# A nanobody against a TfoX C-terminal domain-containing protein

Let's begin with the surface our binder covers: a patch of helix and loop, formed by two separate stretches of the target chain. The target is a TfoX C-terminal domain-containing protein from Verrucomicrobiota, possibly just one domain of it, and the binder is a nanobody of 126 residues.

Here is the target: MAKAPEKKKKVDYEALSSPFMRIPGMKVEIARGLMDAGFREAYELSGRAHEVIMADMLKRNPALGGMPDLAPRLALAIYCSESTDPEPDKLKLGYWLDQVRKPVS

And here is the starting nanobody: QVQLVESGGGLVQAGGSLRLSCAVSGRTSSIYILGWFRQAPGKEREFVAGIFVRLGVTYVADSAKGRFTISRDNAKNSVYLQMDSLKPEDTALYYCAADVSSGYGSMTSENGYDYWGQGTQVTVSS

Here is the predicted structure of the unmutated complex.
């Protein structure tokens, strides 16, 4: 009866206040994953492949593998970091769901 | 869970200006895009302008480019459409809309939006 409860995730204020949270469709757990992988600013995502970032994040936190949309959310984040004049539909998660959604199933 | 109420419509002479307001309430933190659409009698509803609320990036339809400006007041949870150099062709019922899903559908298509206001009439006389 002395086990600490596991019911509620603590609020990650550092991740919530991170610059990644301005990215459309960003989740706090993904922002934390990016920070744990060594990213501090959104511009550092520029030129990266979302698959490489995702693999490193999953190595550090395998629970992120339960996010069905992790890959498209990372692809959107990279696009956002690379674009000075973004196309409006490419700032929607729905565009990236079509491009990279297909899970490995 | 999101409510949108438009105001500021009215009758104006060609060449004049109006500013439309959209008061946004409810679960406003979930909103990705706020947009303005319009519908003239006998026509399909069409996109006018939109804003990605977190980024602040805006887009304006070609028919309104240079004349209309969308802006947002974060403190008041309101979005505005400043309409200058109005033409009789701008006569329409103007709607505010919110995308909370960031899902399928174009920013410029009505099927990309989940919540809609009831509209405010703009009439531009010649």
């Amino acid at each position: 009866m002395a086990k600490a409860p596991e019911k509620k995730k603590k609020v990650d204020y550092e991740a919530l206040s991170s610059p990644f949270m301005r990215i459309p469709g960003m989740k706090v757990e993904i922002a934390r994953g990016l920070m744990d992988a060594g990213f501090r600013e959104a511009y550092e995502l520029s030129g990266r492949a979302h698959e490489v970032i995702m693999a490193d994040m999953l190595k550090r936190n395998p629970a992120l593998g339960g996010m069905p949309d992790l890959a498209p959310r990372l692809a959107l984040a990279i696009y956002c970091s690379e674009s000075t004049d973004p196309e409006p539909d490419k700032l929607k998660l729905g565009y990236w769901l079509d491009q990279v959604r297909k899970p490995v199933s | 869970q999101v409510q949108l109420v438009e105001s500021g419509g009215g009758l104006v002479q060609a060449g004049g200006s109006l500013r439309l307001s959209c008061a946004v309430s409810g679960r406003t933190s979930s909103i990705y895009i706020l947009g303005w659409f319009r519908q003239a009698p006998g026509k399909e509803r069409e996109f006018v302008a939109g804003i990605f609320v977190r980024l602040g990036v805006t887009y304006v339809a070609d028919s309104a480019k240079g004349r209309f400006t969308i802006s947002r007041d974060n403190a008041k949870n309101s979005v505005y459409l400043q309409m200058d150099s109005l033409k009789p062709e701008d006569t329409a019922l103007y709607y505010c809309a919110a995308d909370v899903s960031s899902g399928y559908g174009s920013m410029t298509s009505e099927n990309g939006y989940d919540y809609w206001g009831q509209g405010t009439q703009v009439t531009v006389s010649s």

We number each chain sequentially, without an antibody numbering scheme. All the structures and binding effects you will meet are computed estimates, still awaiting an experimental test.

On the target, one stretch runs from Met21 to Gly25 and the other from Pro86 to Asp98. The nanobody's CDR1 and CDR2 loops touch both, while CDR3 lies along the second. Each design is made from the current lead and compared with it, beginning with the starting nanobody.

## G103W

G103W, applied to this binder, is predicted to yield a far looser binder of the target. In the current lead, Gly103 of CDR3 just grazes the target's Lys92 and Gly94. With tryptophan there, no reliable complex emerges. Perhaps the loop has no room for an indole ring, or needs a backbone shape that glycine adopts easily.

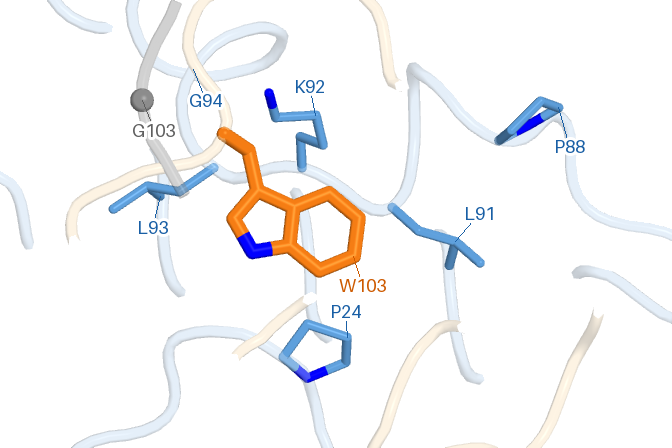
G103W is overlaid on the earlier pose near the target's Lys92 and Gly94, with the old side chain in gray, the new one in orange and target residues in blue. Only one of the repeated predictions is pictured each time, with dashes for its possible hydrogen bonds; some don't hold up in repeat predictions, and the text doesn't count them.

## G103Y and M107L

Upon G103Y and M107L, the modelled complex forms much less readily. The binder's Met107 normally rests on the target's Pro88 and hydrogen-bonds through its backbone to Asp89. This design has no trustworthy placement, so we cannot inspect the new contacts. A ring at position 103 is again a suspect, but leucine may contribute too.

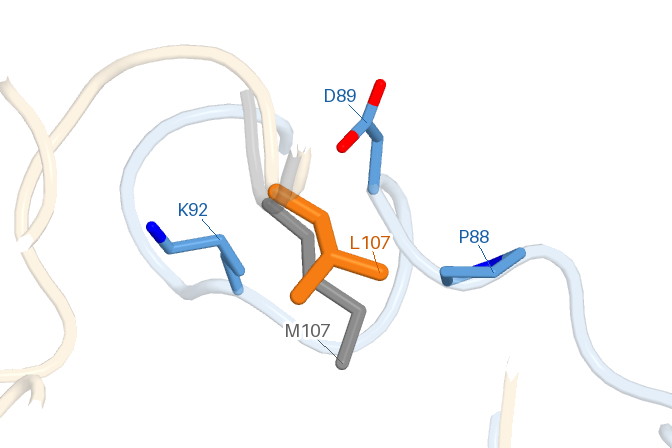
M107L is shown with the target's Pro88, Asp89 and Lys92.

## S102V and S106M

As long as S102V and S106M are included, the binder is expected to fall far short of the current lead. In CDR3, Ser102 makes backbone-to-backbone hydrogen bonds with the target's Leu93 and Gly94, plus another bond to the Leu93 backbone. Ser106 hydrogen-bonds to the target's Asp89. Both hydroxyls give way to larger, greasy groups, and the docking becomes uncertain. Either substitution could be responsible.

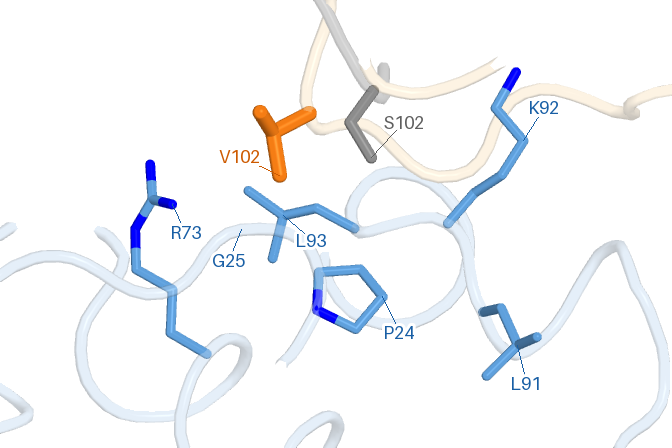
S102V is overlaid on the earlier pose near the target's Leu91, Lys92 and Leu93.

## Y59H

Introducing Y59H sharply lowers predicted binding to the target. Tyr59, in CDR2, lies against the target's Pro88 and hydrogen-bonds to the backbone of Pro86. The histidine version finds no well-defined position on the target. Aromatic faces sit well on proline rings, and a smaller, more polar ring may cover this spot poorly.

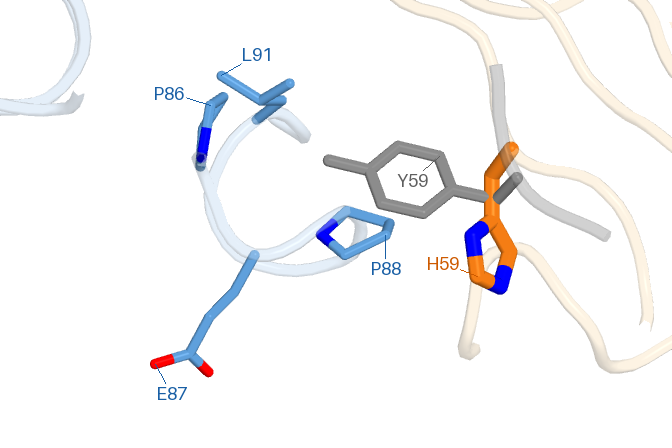
Y59H appears beside the target's Pro86, Glu87, Pro88 and Leu91.

## S102Y

Carrying S102Y, the binder is predicted to bind far worse than the current lead, and its binding mode is unresolved. This time position 102 changes alone. Remember that the binder's main chain meets the target's here, at Leu93 and Gly94. Such a close approach probably leaves little space for tyrosine, which would also fit the earlier valine design.

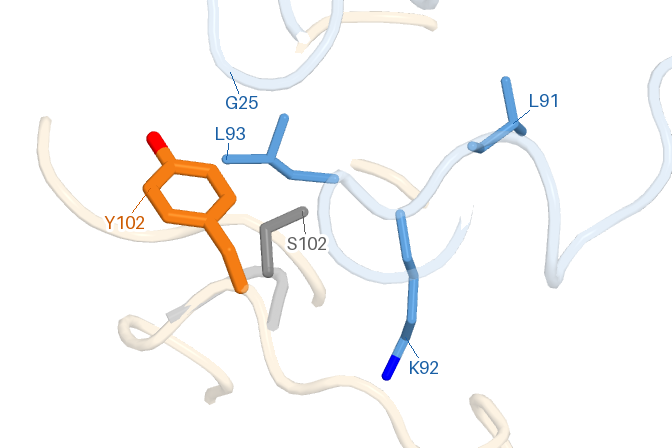
S102Y is drawn with the target's Gly25, Leu91, Lys92 and Leu93.

## V57I and Y59W

V57I and Y59W together yield a much looser binder in the prediction. Val57 of CDR2 only brushes the target's Leu91, and Tyr59 lies close by on Pro88. Both side chains grow, and we get no dependable arrangement of the two proteins. Crowding is plausible, though we cannot assign it to either residue.

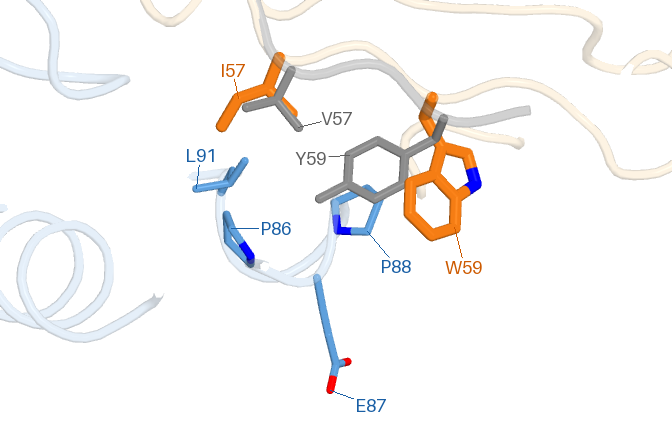
Y59W and V57I are shown near the target's Pro86, Pro88 and Leu91.

## D99R

Upon D99R, the complex is computed to form far less readily. Asp99, in CDR3, makes a salt bridge with the target's Lys92. Arginine puts a positive charge where that lysine had a negative partner. We have no credible structure for this design, but a lost bridge and added repulsion are the natural inference.

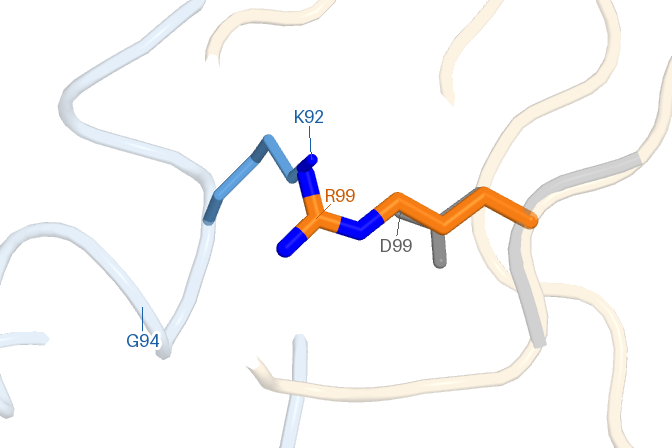
D99R is overlaid on the earlier pose beside the target's Lys92 and Gly94.

## D99L

With D99L included, the binder is expected to underperform the current lead by a wide margin, again without a settled docking. Leucine is close to aspartate in shape but carries no charge. So repulsion is not needed to explain a loss here: depriving the target's Lys92 of its acidic partner may be enough.

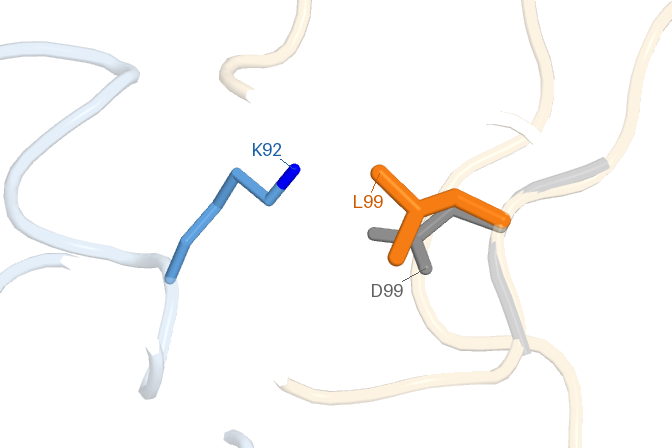
D99L is overlaid on the earlier pose next to the target's Lys92.

## Y59F and Y104L

Introducing Y59F and Y104L lowers predicted binding, though less drastically than the preceding substitutions. Here we have a complex to examine. The binder's Phe59 gives up the hydrogen bond to the target's Pro86, but packs against Pro86, Glu87, Pro88 and Leu91. In CDR3, Tyr104 spans the target's helical residues Gly94, Leu97 and Asp98, whereas Leu104 reaches only Gly94. The binder's Ser102 also loses its backbone-to-backbone bond with Leu93. Reduced coverage of the helix may be the cost, but the two substitutions are not separated.

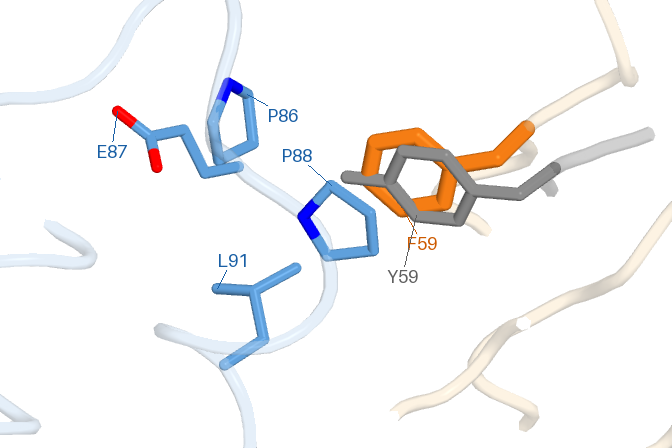
Y59F is shown with the target's Pro86, Glu87, Pro88 and Leu91.

## R54F and Y59W

Carrying R54F and Y59W, the binder is modelled as binding much worse than the current lead. Arg54 of CDR2 lies against the target's Arg22 and hydrogen-bonds to the backbone of Met21. A phenylalanine side chain cannot donate such a bond. The design cannot be placed with any certainty, but that also happens in the other design with Trp59, so we cannot single out R54F.

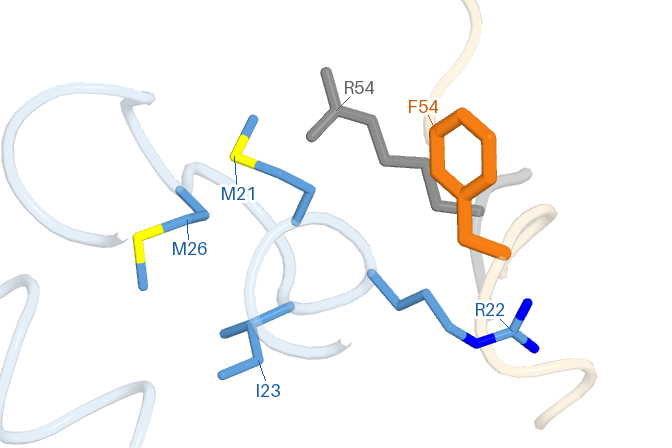
R54F appears with the target's Met21, Arg22, Ile23 and Met26.

## D99Q and M107H

D99Q and M107H, applied together, are predicted to yield a far looser binder, with no clear binding geometry. Glutamine can hydrogen-bond, but lacks the charge for a salt bridge to the target's Lys92. Histidine replaces the flexible methionine on the target's Pro88 with a rigid, polar ring. The result agrees with a need for an acid at position 99, although histidine could share the blame.

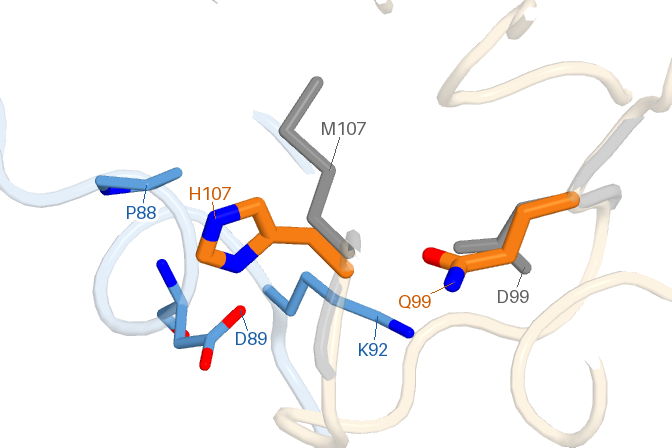
M107H and D99Q are overlaid on the earlier pose near the target's Pro88, Asp89 and Lys92.

## V57Y

Upon V57Y, the predicted complex forms much less readily. Since the binder's Val57 hardly reaches the target's Leu91, you might expect a larger residue to fill a gap. Instead, the orientation of the binder becomes uncertain. A light contact need not mean spare room, and tyrosine may simply be too large.

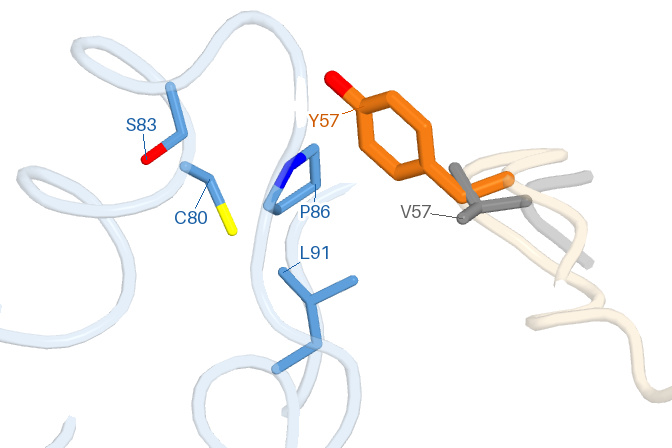
V57Y is drawn among the target's Cys80, Ser83, Pro86 and Leu91.

## Y32H and S106R

As long as Y32H and S106R are present, the binder is expected to trail the current lead badly. Tyr32, in CDR1, rests on the target's Gly25, and Ser106 bonds to its Asp89. Arginine could in principle pair with that aspartate, but it is long and brings positive charge near the target's Lys92. Histidine, meanwhile, offers a smaller ring. Without a believable complex, we cannot tell which matters.

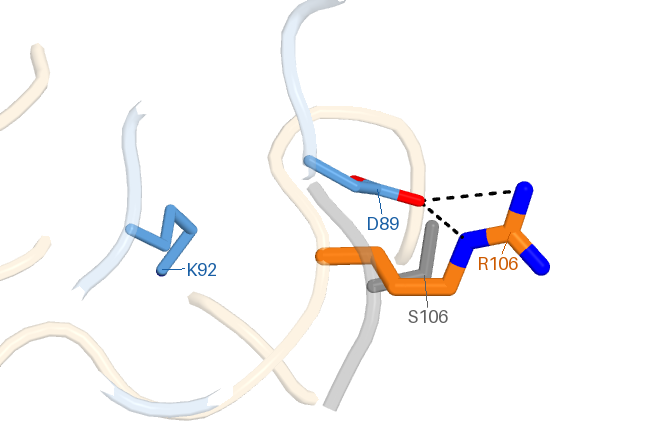
S106R is shown beside the target's Asp89 and Lys92.

## Y59I and G105N

Introducing Y59I and G105N greatly lowers computed binding and leaves the docking undetermined. Isoleucine removes the binder's aromatic face from the target's Pro88. Gly105 of CDR3 hydrogen-bonds through its backbone to the target's Lys92, and adding a side chain might disturb that fit. Either explanation could hold.

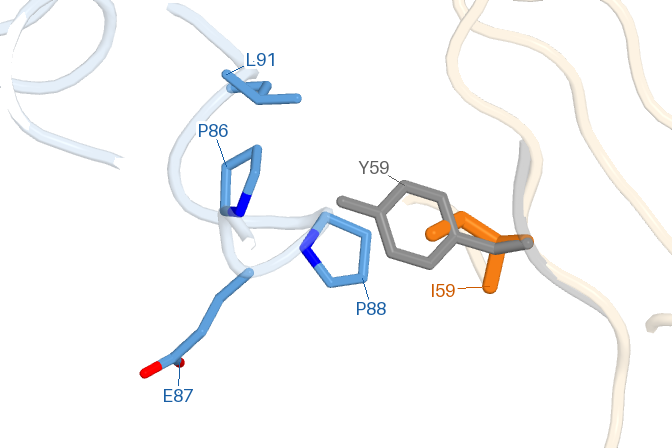
Y59I is overlaid on the earlier pose near the target's Pro86, Pro88 and Leu91.

## S102G

Carrying S102G, the binder is predicted to bind better than the current lead. Gly102 keeps both backbone-to-backbone bonds with the target's Leu93 and Gly94, giving up only serine's extra bond to Leu93. Now look at CDR1: the binder's Tyr32 gains hydrogen bonds to the backbones of Leu91 and Leu93, and packs against Lys92. Removing the serine side chain seems to let Tyr32 settle in, consistent with a tight space that suits neither valine nor tyrosine at 102. This design becomes the current lead.

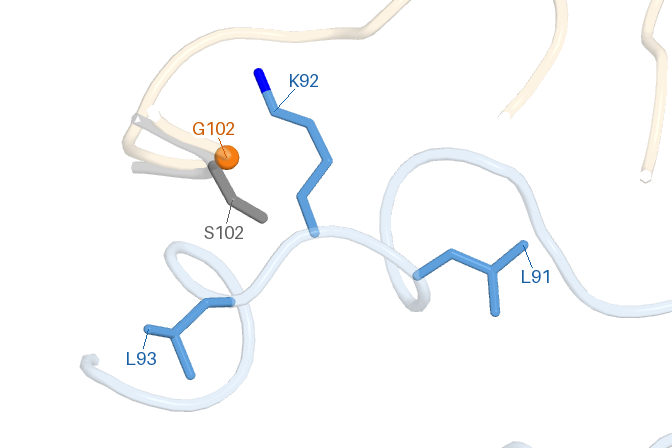
S102G appears with the target's Leu91, Lys92 and Leu93.

## D99E and M107V

D99E and M107V, applied to the S102G design, are predicted to yield a tighter binder of the target. Glu99 preserves the salt bridge to the target's Lys92 with a longer side chain. Val107 keeps methionine's contact with Pro88 and the backbone bond to Asp89, and adds packing against Asp89 and Lys92.

Elsewhere in the binder, Val57 now packs against the target's Leu91, and Tyr104 gains a backbone bond to Lys92. Tyr59 loses its bond to Pro86, so that bond appears dispensable in this setting. The pair may seat the loops more snugly, though neither substitution can claim the gain alone. We carry both forward.

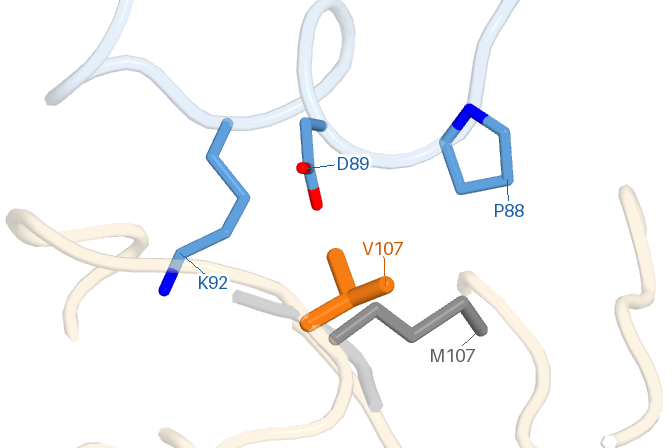
M107V is shown with the target's Pro88, Asp89 and Lys92.

## What this target wants from a binder

The best design overall carries D99E, S102G and M107V. Its modelled interface is confident, and its predicted binding is far better than that of the starting nanobody.

Here is its sequence: QVQLVESGGGLVQAGGSLRLSCAVSGRTSSIYILGWFRQAPGKEREFVAGIFVRLGVTYVADSAKGRFTISRDNAKNSVYLQMDSLKPEDTALYYCAAEVSGGYGSVTSENGYDYWGQGTQVTVSS

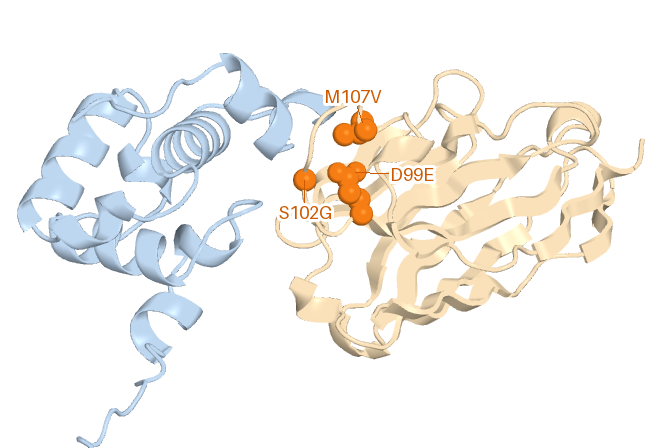
The whole final complex shows the target in pale blue and the binder in pale orange, with side chains that differ from the start as orange spheres.

The predictions favor a binder built around the target's Lys92. An acid at binder position 99 pairs with its charge, the backbones of Gly103, Tyr104 and Gly105 hydrogen-bond to it, and Tyr32, Ile33, Phe52 and Val107 pack around it.

In CDR3, they favor staying small: glycine at 102 against the target's Leu93 and Gly94, glycines retained at 103 and 105, serine at 106 for Asp89, and valine at 107 alongside Glu99. Tyr104 supplies the broad ring that covers the target's helix. In CDR2, the best design keeps Tyr59 on the target's Pro88, Val57 and Leu55 on Leu91, and Arg54 bonded to the backbones of Met21, Ile23 and Met26. The evidence for several of these choices comes only from paired substitutions, and Ile33, Phe52 and Leu55 are never varied.

Finally, the predictions argue against removing or reversing the charge at 99, putting large rings at 57, 102 or 103, and trading Tyr59 for histidine. On this surface, they favor a close backbone fit over added bulk.